# Shaping a nanobody against a TNase-like protein

The target is a TNase-like domain-containing protein from Actinomycetes.

Target sequence: MKALGGIATAAIAVLAAGGIKAALPGAPADPAGSEATATRVRVVVVLDGDTLRVEDLDGGDLGRVRLLGIDAPEVAHPPTPAECYSTEATEQLEQLAPVGSTVFLTTDIGQPDRDRYGRMLRYVDHAGTDAARELLAAGAARVYDTDQQLARETDFAAAAQDAHGAETGLWGNC

Starting nanobody, numbered sequentially along the chain: DVQLQESGGGLVQAGGSLRLSCAASGSISSFMLMGWWRQAPGKEREFVARIMSGGSTLLADSVKGRFTISIDSAENTLALQMNRLKPEDTAVYYCFAYDDDLYWGQGTQVTVSS

Predicted structure:
Amino acid sequence: MKALGGIATAAIAVLAAGGIKAALPGAPADPAGSEATATRVRVVVVLDGDTLRVEDLDGGDLGRVRLLGIDAPEVAHPPTPAECYSTEATEQLEQLAPVGSTVFLTTDIGQPDRDRYGRMLRYVDHAGTDAARELLAAGAARVYDTDQQLARETDFAAAAQDAHGAETGLWGNC
Amino acid sequence: DVQLQESGGGLVQAGGSLRLSCAASGSISSFMLMGWWRQAPGKEREFVARIMSGGSTLLADSVKGRFTISIDSAENTLALQMNRLKPEDTAVYYCFAYDDDLYWGQGTQVTVSS
């Protein structure tokens, strides 16, 4: 994705870590379902149910992270009001990726590194737990359809189906 | 171009109280959120508390029940009321604010003697 070449400081760190992963080239026979690089970062702000602000472990701002594969209810952006369950989704992400904690950001080879807003597109893992999967299981987000299959698609779909069928979270309260 | 300035730090005995203030050069109502982090000598920065523009608060477990975060709209300041202070609360306390960018104050020293 040469169009994503606007990589700042985070891209330099990703290239170093990606260089290790790039030393194991395989034909991308199935770009969906491939995870590549995990980077350890600190959570500084939880903005809503699918967006974080993070820094490197030395305190350098790395910008925003958008959780891959989910779409949480939007918080209020005046004049636009909050969507149903947005406060609950934000609070659940704060529990899953607590402010001040370190988490792992993992890229998906089949997905762009950043979206059009410059947010890093990542899976977020804290203490062995995938935040996006847990938000889906809690009914705090919906599956977000992507053009290419996500590496974690099967786990996400199963969690979302169970939450929907049990009318958990937004499915029972919206 | 946002400027944040902390005040209210100082020396206090264990069990005492301090109130920190953070003044902003612009209206604090324009930030999505504001809060406090701290850093003790030899330690990593530690989250203390934040308050969102809608009034929702979050406090670190280490300070729950002892610290209160608030906004004083009339004074255009963020405040941190710190009660029942312990020696482990000794740190430089930094105000921060977020509105698309992160803004940090210069810090104010809090020292809690036993």
């Amino acid at each position: 994705m040469k169009a994503l070449g606007g990589i700042a400081t985070a891209a330099i760190a990703v290239l170093a870590a990606g260089g290790i992963k790039a030393a194991l080239p395989g034909a991308p026979a199935d770009p969906a379902g491939s995870e590549a690089t995990a980077t350890r970062v600190r959570v500084v702000v939880v903005l809503d149910g699918d967006t974080l602000r993070v820094e490197d472990l030395d305190g350098g701002d790395l910008g925003r992270v958008r959780l891959l594969g989910i779409d949480a209810p939007e918080v209020a952006h005046p004049p636009t009001p909050a969507e149903c369950y947005s406060t609950e989704a934000t609070e659940q992400l704060e529990q899953l990726a607590p402010v001040g904690s370190t988490v792992f950001l993992t890229t998906d080879i089949g997905q762009p590194d950043r979206d059009r807003y410059g947010r890093m597109l990542r899976y977020v893992d804290h203490a062995g737990t995938d935040a996006a999967r847990e938000l889906l299981a809690a009914g705090a987000a919906r599956v977000y359809d992507t053009d290419q299959q996500l590496a974690r698609e099967t786990d996400f779909a199963a969690a979302a189906q169970d939450a929907h069928g049990a009318e958990t979270g937004l499915w029972g309260n919206c | 171009d946002v400027q944040l300035q902390e005040s209210g730090g100082g020396l206090v005995q264990a069990g005492g109280s301090l109130r920190l203030s953070c003044a902003a050069s612009g209206s604090i109502s324009s930030f999505m959120l504001m809060g406090w982090w701290r850093q003790a000598p030899g330690k990593e920065r530690e989250f203390v508390a934040r308050i969102m523009s809608g009034g929702s608060t979050l406090l670190a477990d280490s300070v729950k029940g002892r610290f209160t975060i608030s906004i004083d709209s009339a004074e255009n300041t963020l405040a941190l009321q710190m009660n029942r202070l312990k020696p482990e609360d000794t740190a430089v306390y930094y105000c921060f604010a977020y509105d698309d960018d992160l803004y940090w104050g210069q810090g104010t020293q809090v020292t809690v003697s036993s």

All structures here are computed, so every effect on binding is a prediction rather than a measurement.

## CDR3 and the CDR2 rim

What happens when the nanobody's CDR3 takes the mutation Y98E?

Predicted binding is improved, and this variant becomes the current lead. Like the tyrosine, Glu98 rests against the target's Leu47 and Arg53, but it adds salt bridges to Arg53 and Arg64. The binder's Asp99 also gains a backbone hydrogen bond to Arg64. Matching these arginines with a negative charge probably explains the gain.

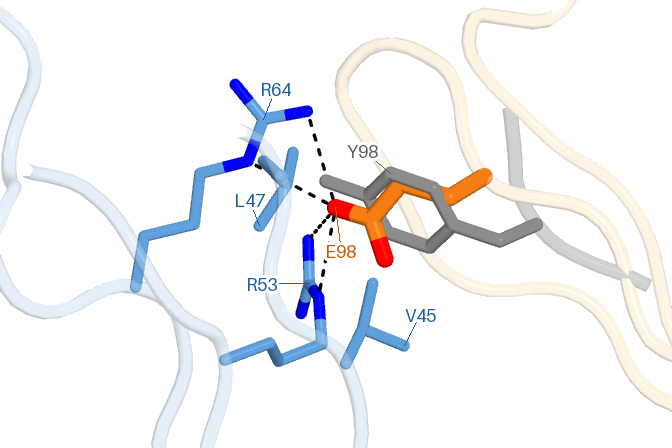
Y98E, with the old side chain in gray, the new in orange, and target residues Val45, Leu47, Arg53 and Arg64 in blue. These views use one predicted model apiece and draw its polar contacts as dashes; some don't hold up in repeat predictions, and the text doesn't count them.

How does the current lead respond to S56R in CDR2 with D101R in CDR3?

The pair comes out behind in the prediction. Ser56 only grazes the target, whereas Arg56 meets its Thr87 and forms a salt bridge with its Glu94. However, the binder's Leu58 loses contact with Glu94, which may offset the new bridge. Position 101 stays marginal.

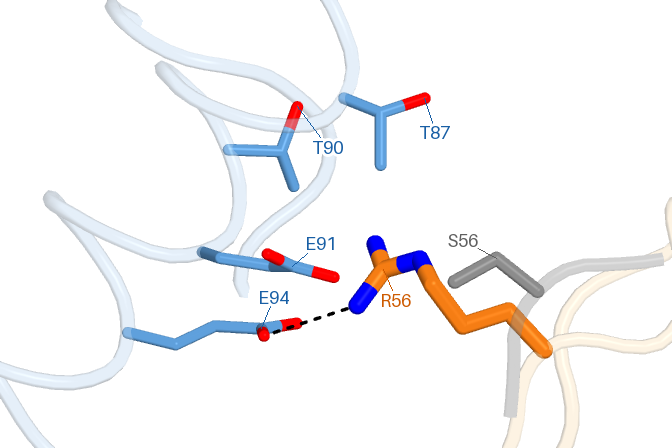
S56R beside target residues Thr87, Thr90, Glu91 and Glu94.

What does S56D do when combined with E98Y?

This round is predicted to be deleterious. Asp56 finds no lasting partner. Tyr98 hydrogen-bonds to the target's Arg53, but the glutamate's salt bridges disappear, as does the bond from the binder's Asp99 to Arg64. The lost charge pairing is a likely cause, though Asp56 may contribute.

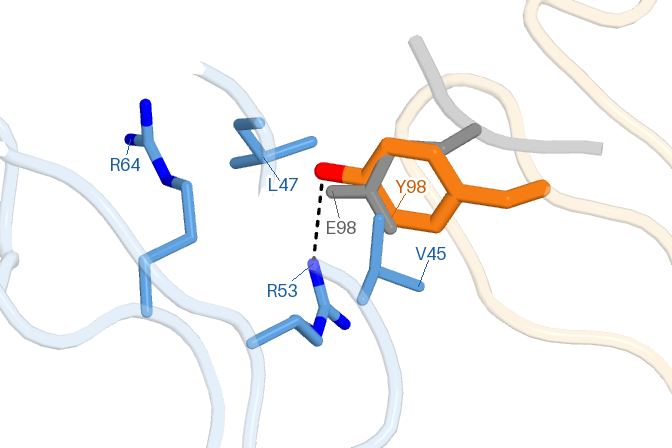
E98Y with target residues Val45, Leu47, Arg53 and Arg64.

How does S53D, in CDR2, fare alone?

Predicted binding is reduced. The binder's Ser53 merely brushes the target's Ala76, while Asp53 hydrogen-bonds to His77, and the binder's Leu33 and Met52 gain contact with target Leu47. These added contacts do not explain the result.

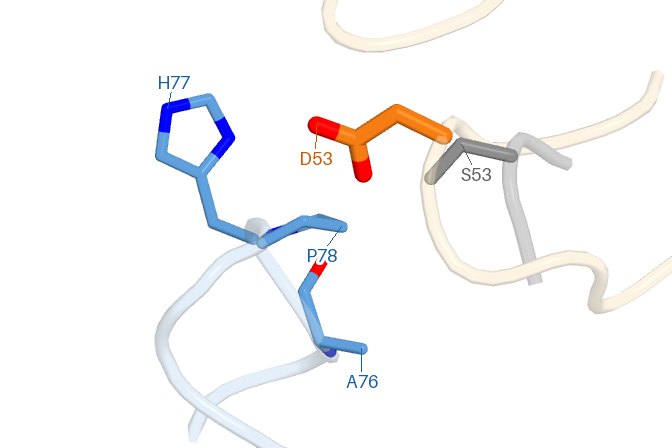
S53D near target residues Ala76, His77 and Pro78.

## Facing the target's helix and strands

What follows from R50T in CDR2 together with D101A?

The combination is predicted to be severely damaging. Arg50 forms a salt bridge with Glu94 on a target helix, whereas the short, neutral threonine makes no stable contact. The binder's Glu98 also slips off target Leu47. Because position 101 hardly engages the target in either form, the missing bridge is the likelier cause.

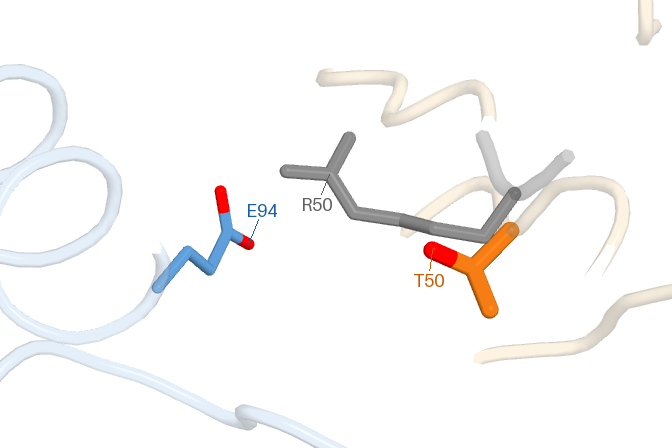
R50T opposite the target's Glu94.

What is the effect of F96Q and L102K, both in CDR3?

Predicted binding is sharply reduced. In the current lead, Phe96 skims the target's Val45 and Leu102 lies against its Arg53. The variant cannot be placed reliably on the target, so its contacts are unknown. Polar replacements may suit this partly hydrophobic surface poorly, but their effects cannot be separated.

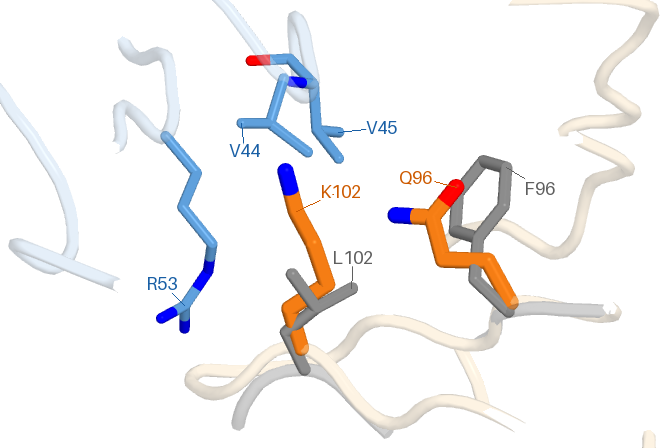
F96Q and L102K laid onto the current lead's pose, with target residues Val44, Val45 and Arg53.

Where does D101R with L102A leave the design?

It comes out ahead in the prediction, and both mutations are carried forward. Arg101 remains at the fringe of the target's Arg53, and Ala102 keeps the leucine's contact there. Elsewhere, the binder's Phe96 reaches target Val44, while its Leu33 and Met52 replace Met32 against target Leu47. This rearranged hydrophobic packing may be the benefit, though neither mutation can be credited alone.

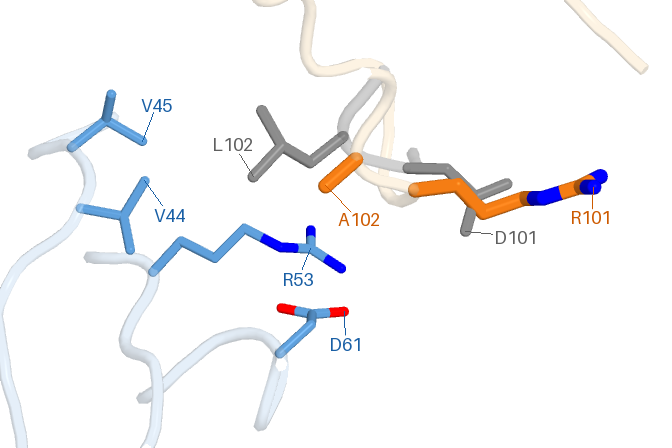
D101R and L102A with target residues Val44, Val45, Arg53 and Asp61.

What comes of pairing L33V in CDR1 with S53P in CDR2?

The pair is predicted to be beneficial and joins the current lead. The smaller Val33 retains the leucine's contacts with the target's Val45 and Leu47. Pro53 has no steady partner, but the neighboring Met52 now reaches target Thr90. Proline restricts the backbone and might help shape CDR2, although the valine could matter as much.

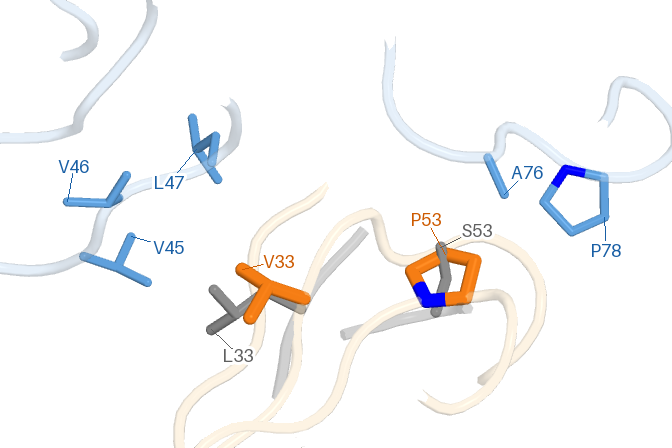
L33V and S53P with target residues Val45, Val46, Leu47, Ala76 and Pro78.

How do F96Y and D99A in CDR3 affect the design?

Predicted binding is essentially unchanged, so the current lead stays. Tyr96 covers the target's Val44 and Val45 as phenylalanine does. Ala99 makes a backbone hydrogen bond to target Arg64, which Asp99 only grazes in the current lead. In exchange, the binder's Asp100 loses its backbone bond to Arg53 and its packing against Arg64, and its Met32 leaves target His77. The gains and losses may cancel.

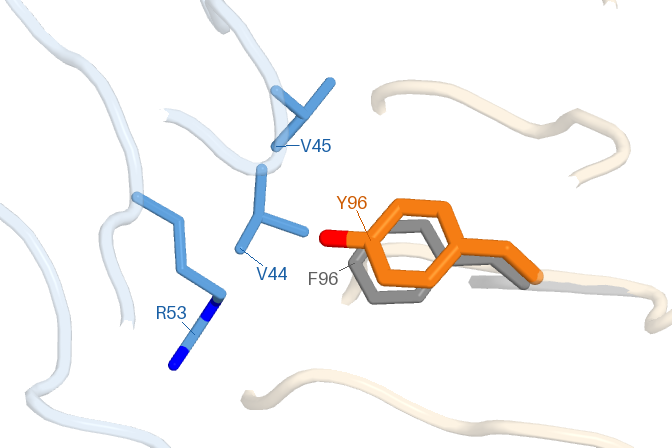
F96Y beside target residues Val44, Val45 and Arg53.

What happens with R50K and F96W?

This round is predicted to be strongly deleterious. No dependable binding arrangement emerges to show what becomes of Arg50's bridge to target Glu94 or Phe96's contact with target Val44 and Val45. Lysine keeps the charge but has less reach than arginine, and tryptophan is bulkier than phenylalanine, so either might spoil the fit.

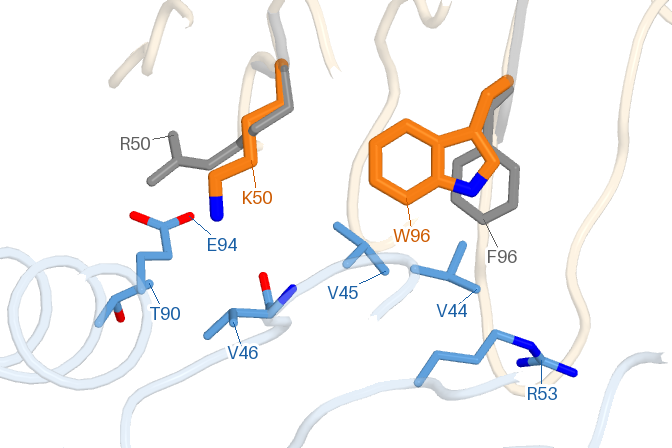
R50K and F96W laid onto the current lead's pose, with target residues including Val44, Val45, Thr90 and Glu94.

How does M52F in CDR2 fare alongside A102L?

The pair is predicted to be advantageous and gives the next current lead. Phe52 keeps the methionine's contact with target Thr90 but not with Leu47. The restored Leu102 spans the target's Val44, Arg53 and Asp61, where alanine meets only Arg53, although the binder's Phe96 leaves Val44. The broader leucine contact, the aromatic ring or both may account for the gain.

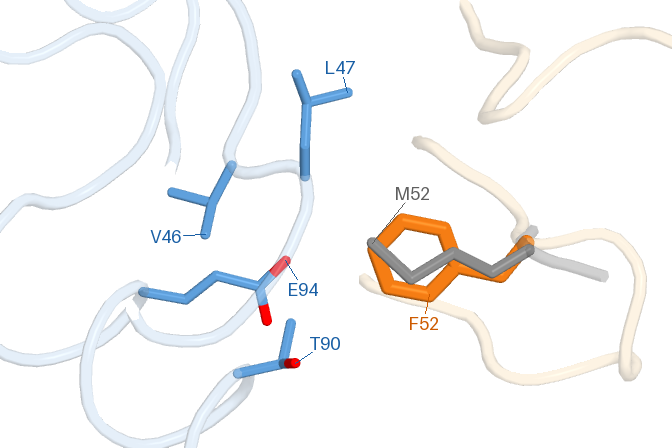
M52F with target residues Val46, Leu47, Thr90 and Glu94.

## Around the target's charged side chains

What do R101F and L102D do together in CDR3?

They come out far behind in the prediction, with no trustworthy placement on the target. Arg101 has little contact to lose, whereas Leu102 is well engaged. As with the earlier lysine, a charge at position 102 may be unwelcome, but Phe101 cannot be ruled out.

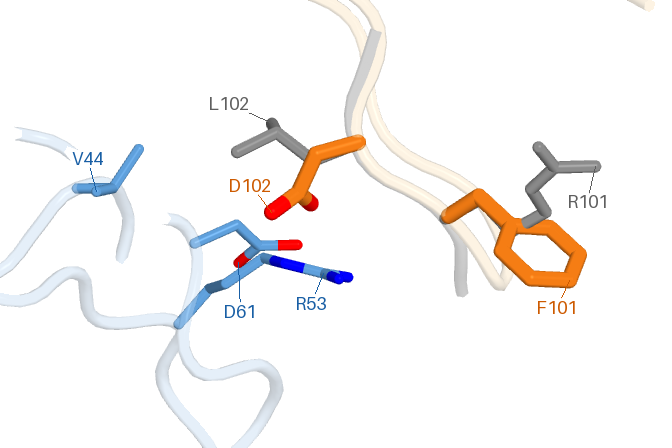
R101F and L102D laid onto the current lead's pose, with target residues Val44, Arg53 and Asp61.

What is the result of the single CDR3 mutation D100Y?

Predicted binding is greatly reduced. Tyr100 still leans on the target's Arg64, but it lacks the aspartate's salt bridge to that residue and its backbone hydrogen bond to Arg53. Packing alone appears to be a poor substitute for these polar interactions.

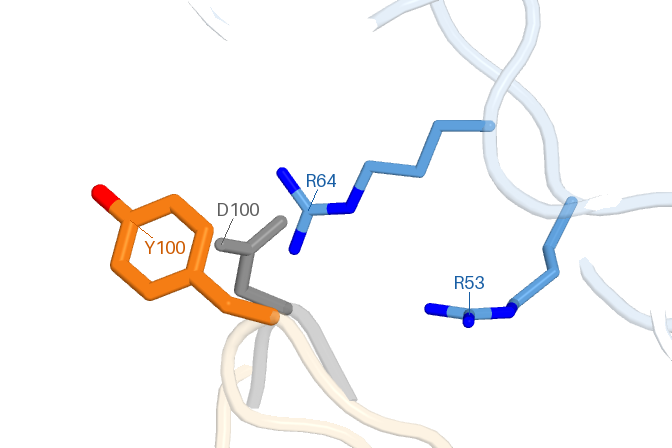
D100Y facing target residues Arg53 and Arg64.

How does the current lead take R50Q in CDR2?

The mutation is predicted to be damaging. Gln50 trades the salt bridge with target Glu94 for a hydrogen bond to the backbone of Val46. The binder's Val33 and Phe52 gain contact with target Leu47, and Phe52 with Val46, yet this apparently does not repay the lost bridge.

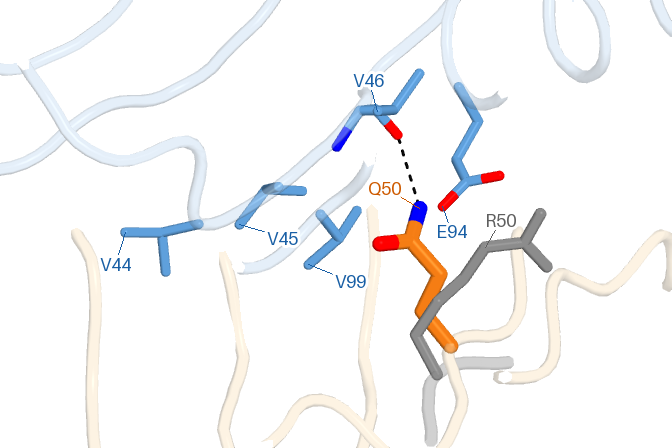
R50Q among target residues Val44, Val45, Val46, Glu94 and Val99.

What does E98Y do by itself in this background?

It is predicted to be highly deleterious. Tyr98 still touches the target's Leu47 and Arg53 but forms no salt bridges. The binder's Asp100 also loses its hold on target Arg64, and its Leu102 parts from target Asp61. Glu98 therefore seems both to pair with the arginines and to position the rest of CDR3.

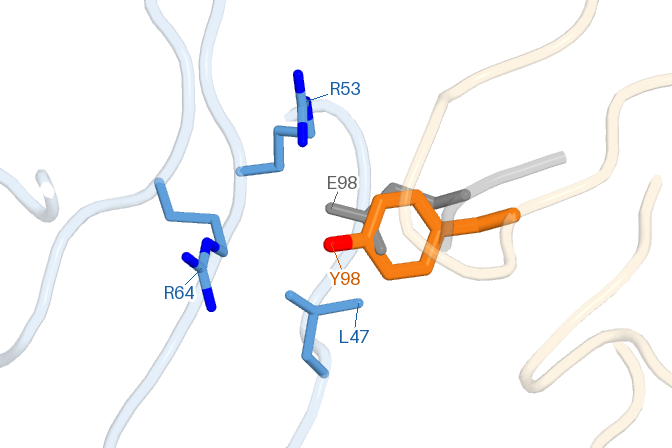
E98Y with target residues Leu47, Arg53 and Arg64.

What happens when M32L in CDR1 accompanies L102D?

The variant comes out far behind in the prediction. Met32 sits against the target's His77, which Leu32 scarcely reaches. Asp102 keeps contact with target Arg53 but loses Val44 and brings its negative charge close to Asp61. The binder's Asp100 also stops packing against Arg64. Repulsion and lost packing are plausible causes, with each mutation's share unresolved.

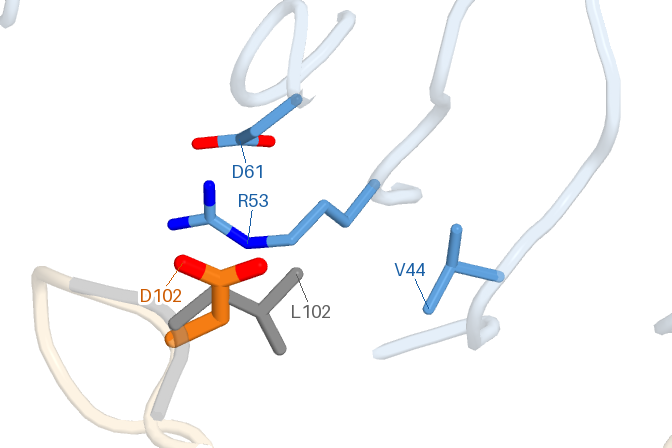
L102D beside target residues Val44, Arg53 and Asp61.

## The whole interface

The best design is the current lead from the M52F and A102L round. It differs from the start by L33V, M52F, S53P, Y98E and D101R. Its predicted binding is greatly improved, and its interface is modeled with confidence.

Final sequence: DVQLQESGGGLVQAGGSLRLSCAASGSISSFMVMGWWRQAPGKEREFVARIFPGGSTLLADSVKGRFTISIDSAENTLALQMNRLKPEDTAVYYCFAEDDRLYWGQGTQVTVSS

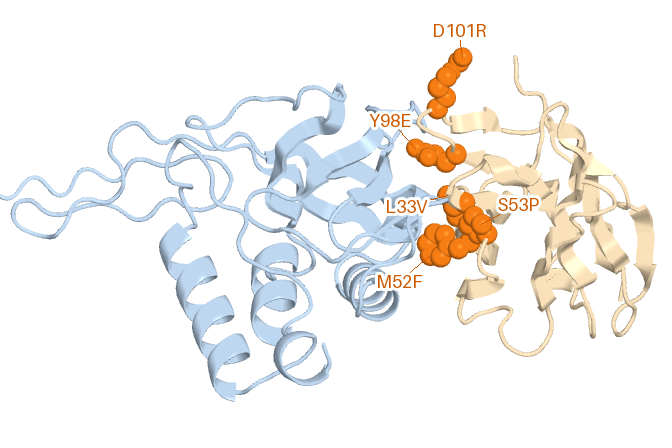
The final complex, with the target in pale blue, the binder in pale orange, and side chains that differ from the start as orange spheres.

The predictions favor matched charges around a hydrophobic patch. The clearest preferences are for the acidic Glu98 and Asp100 facing the target's Arg53 and Arg64, and for Arg50 facing its Glu94. The framework's Glu44 and Arg45, never mutated here, form further salt bridges to target Arg42 and Glu55, respectively.

Nonpolar side chains supply most of the rest. The binder's Val33, Trp37, Phe96, Leu102 and Trp104 cover the target's Val44 and Val45, while its Phe47, Phe52 and Met32 meet target Val99, Thr90 and His77, respectively. Position 102 appears to suit leucine or alanine, although it changes only alongside other mutations.

The predictions disfavor tyrosine in place of Glu98 or Asp100, along with every variant tried that replaces Arg50 or puts a charge at position 102. Variants with charged residues at binder positions 53 or 56 also fall behind, even when they gain a hydrogen bond or salt bridge.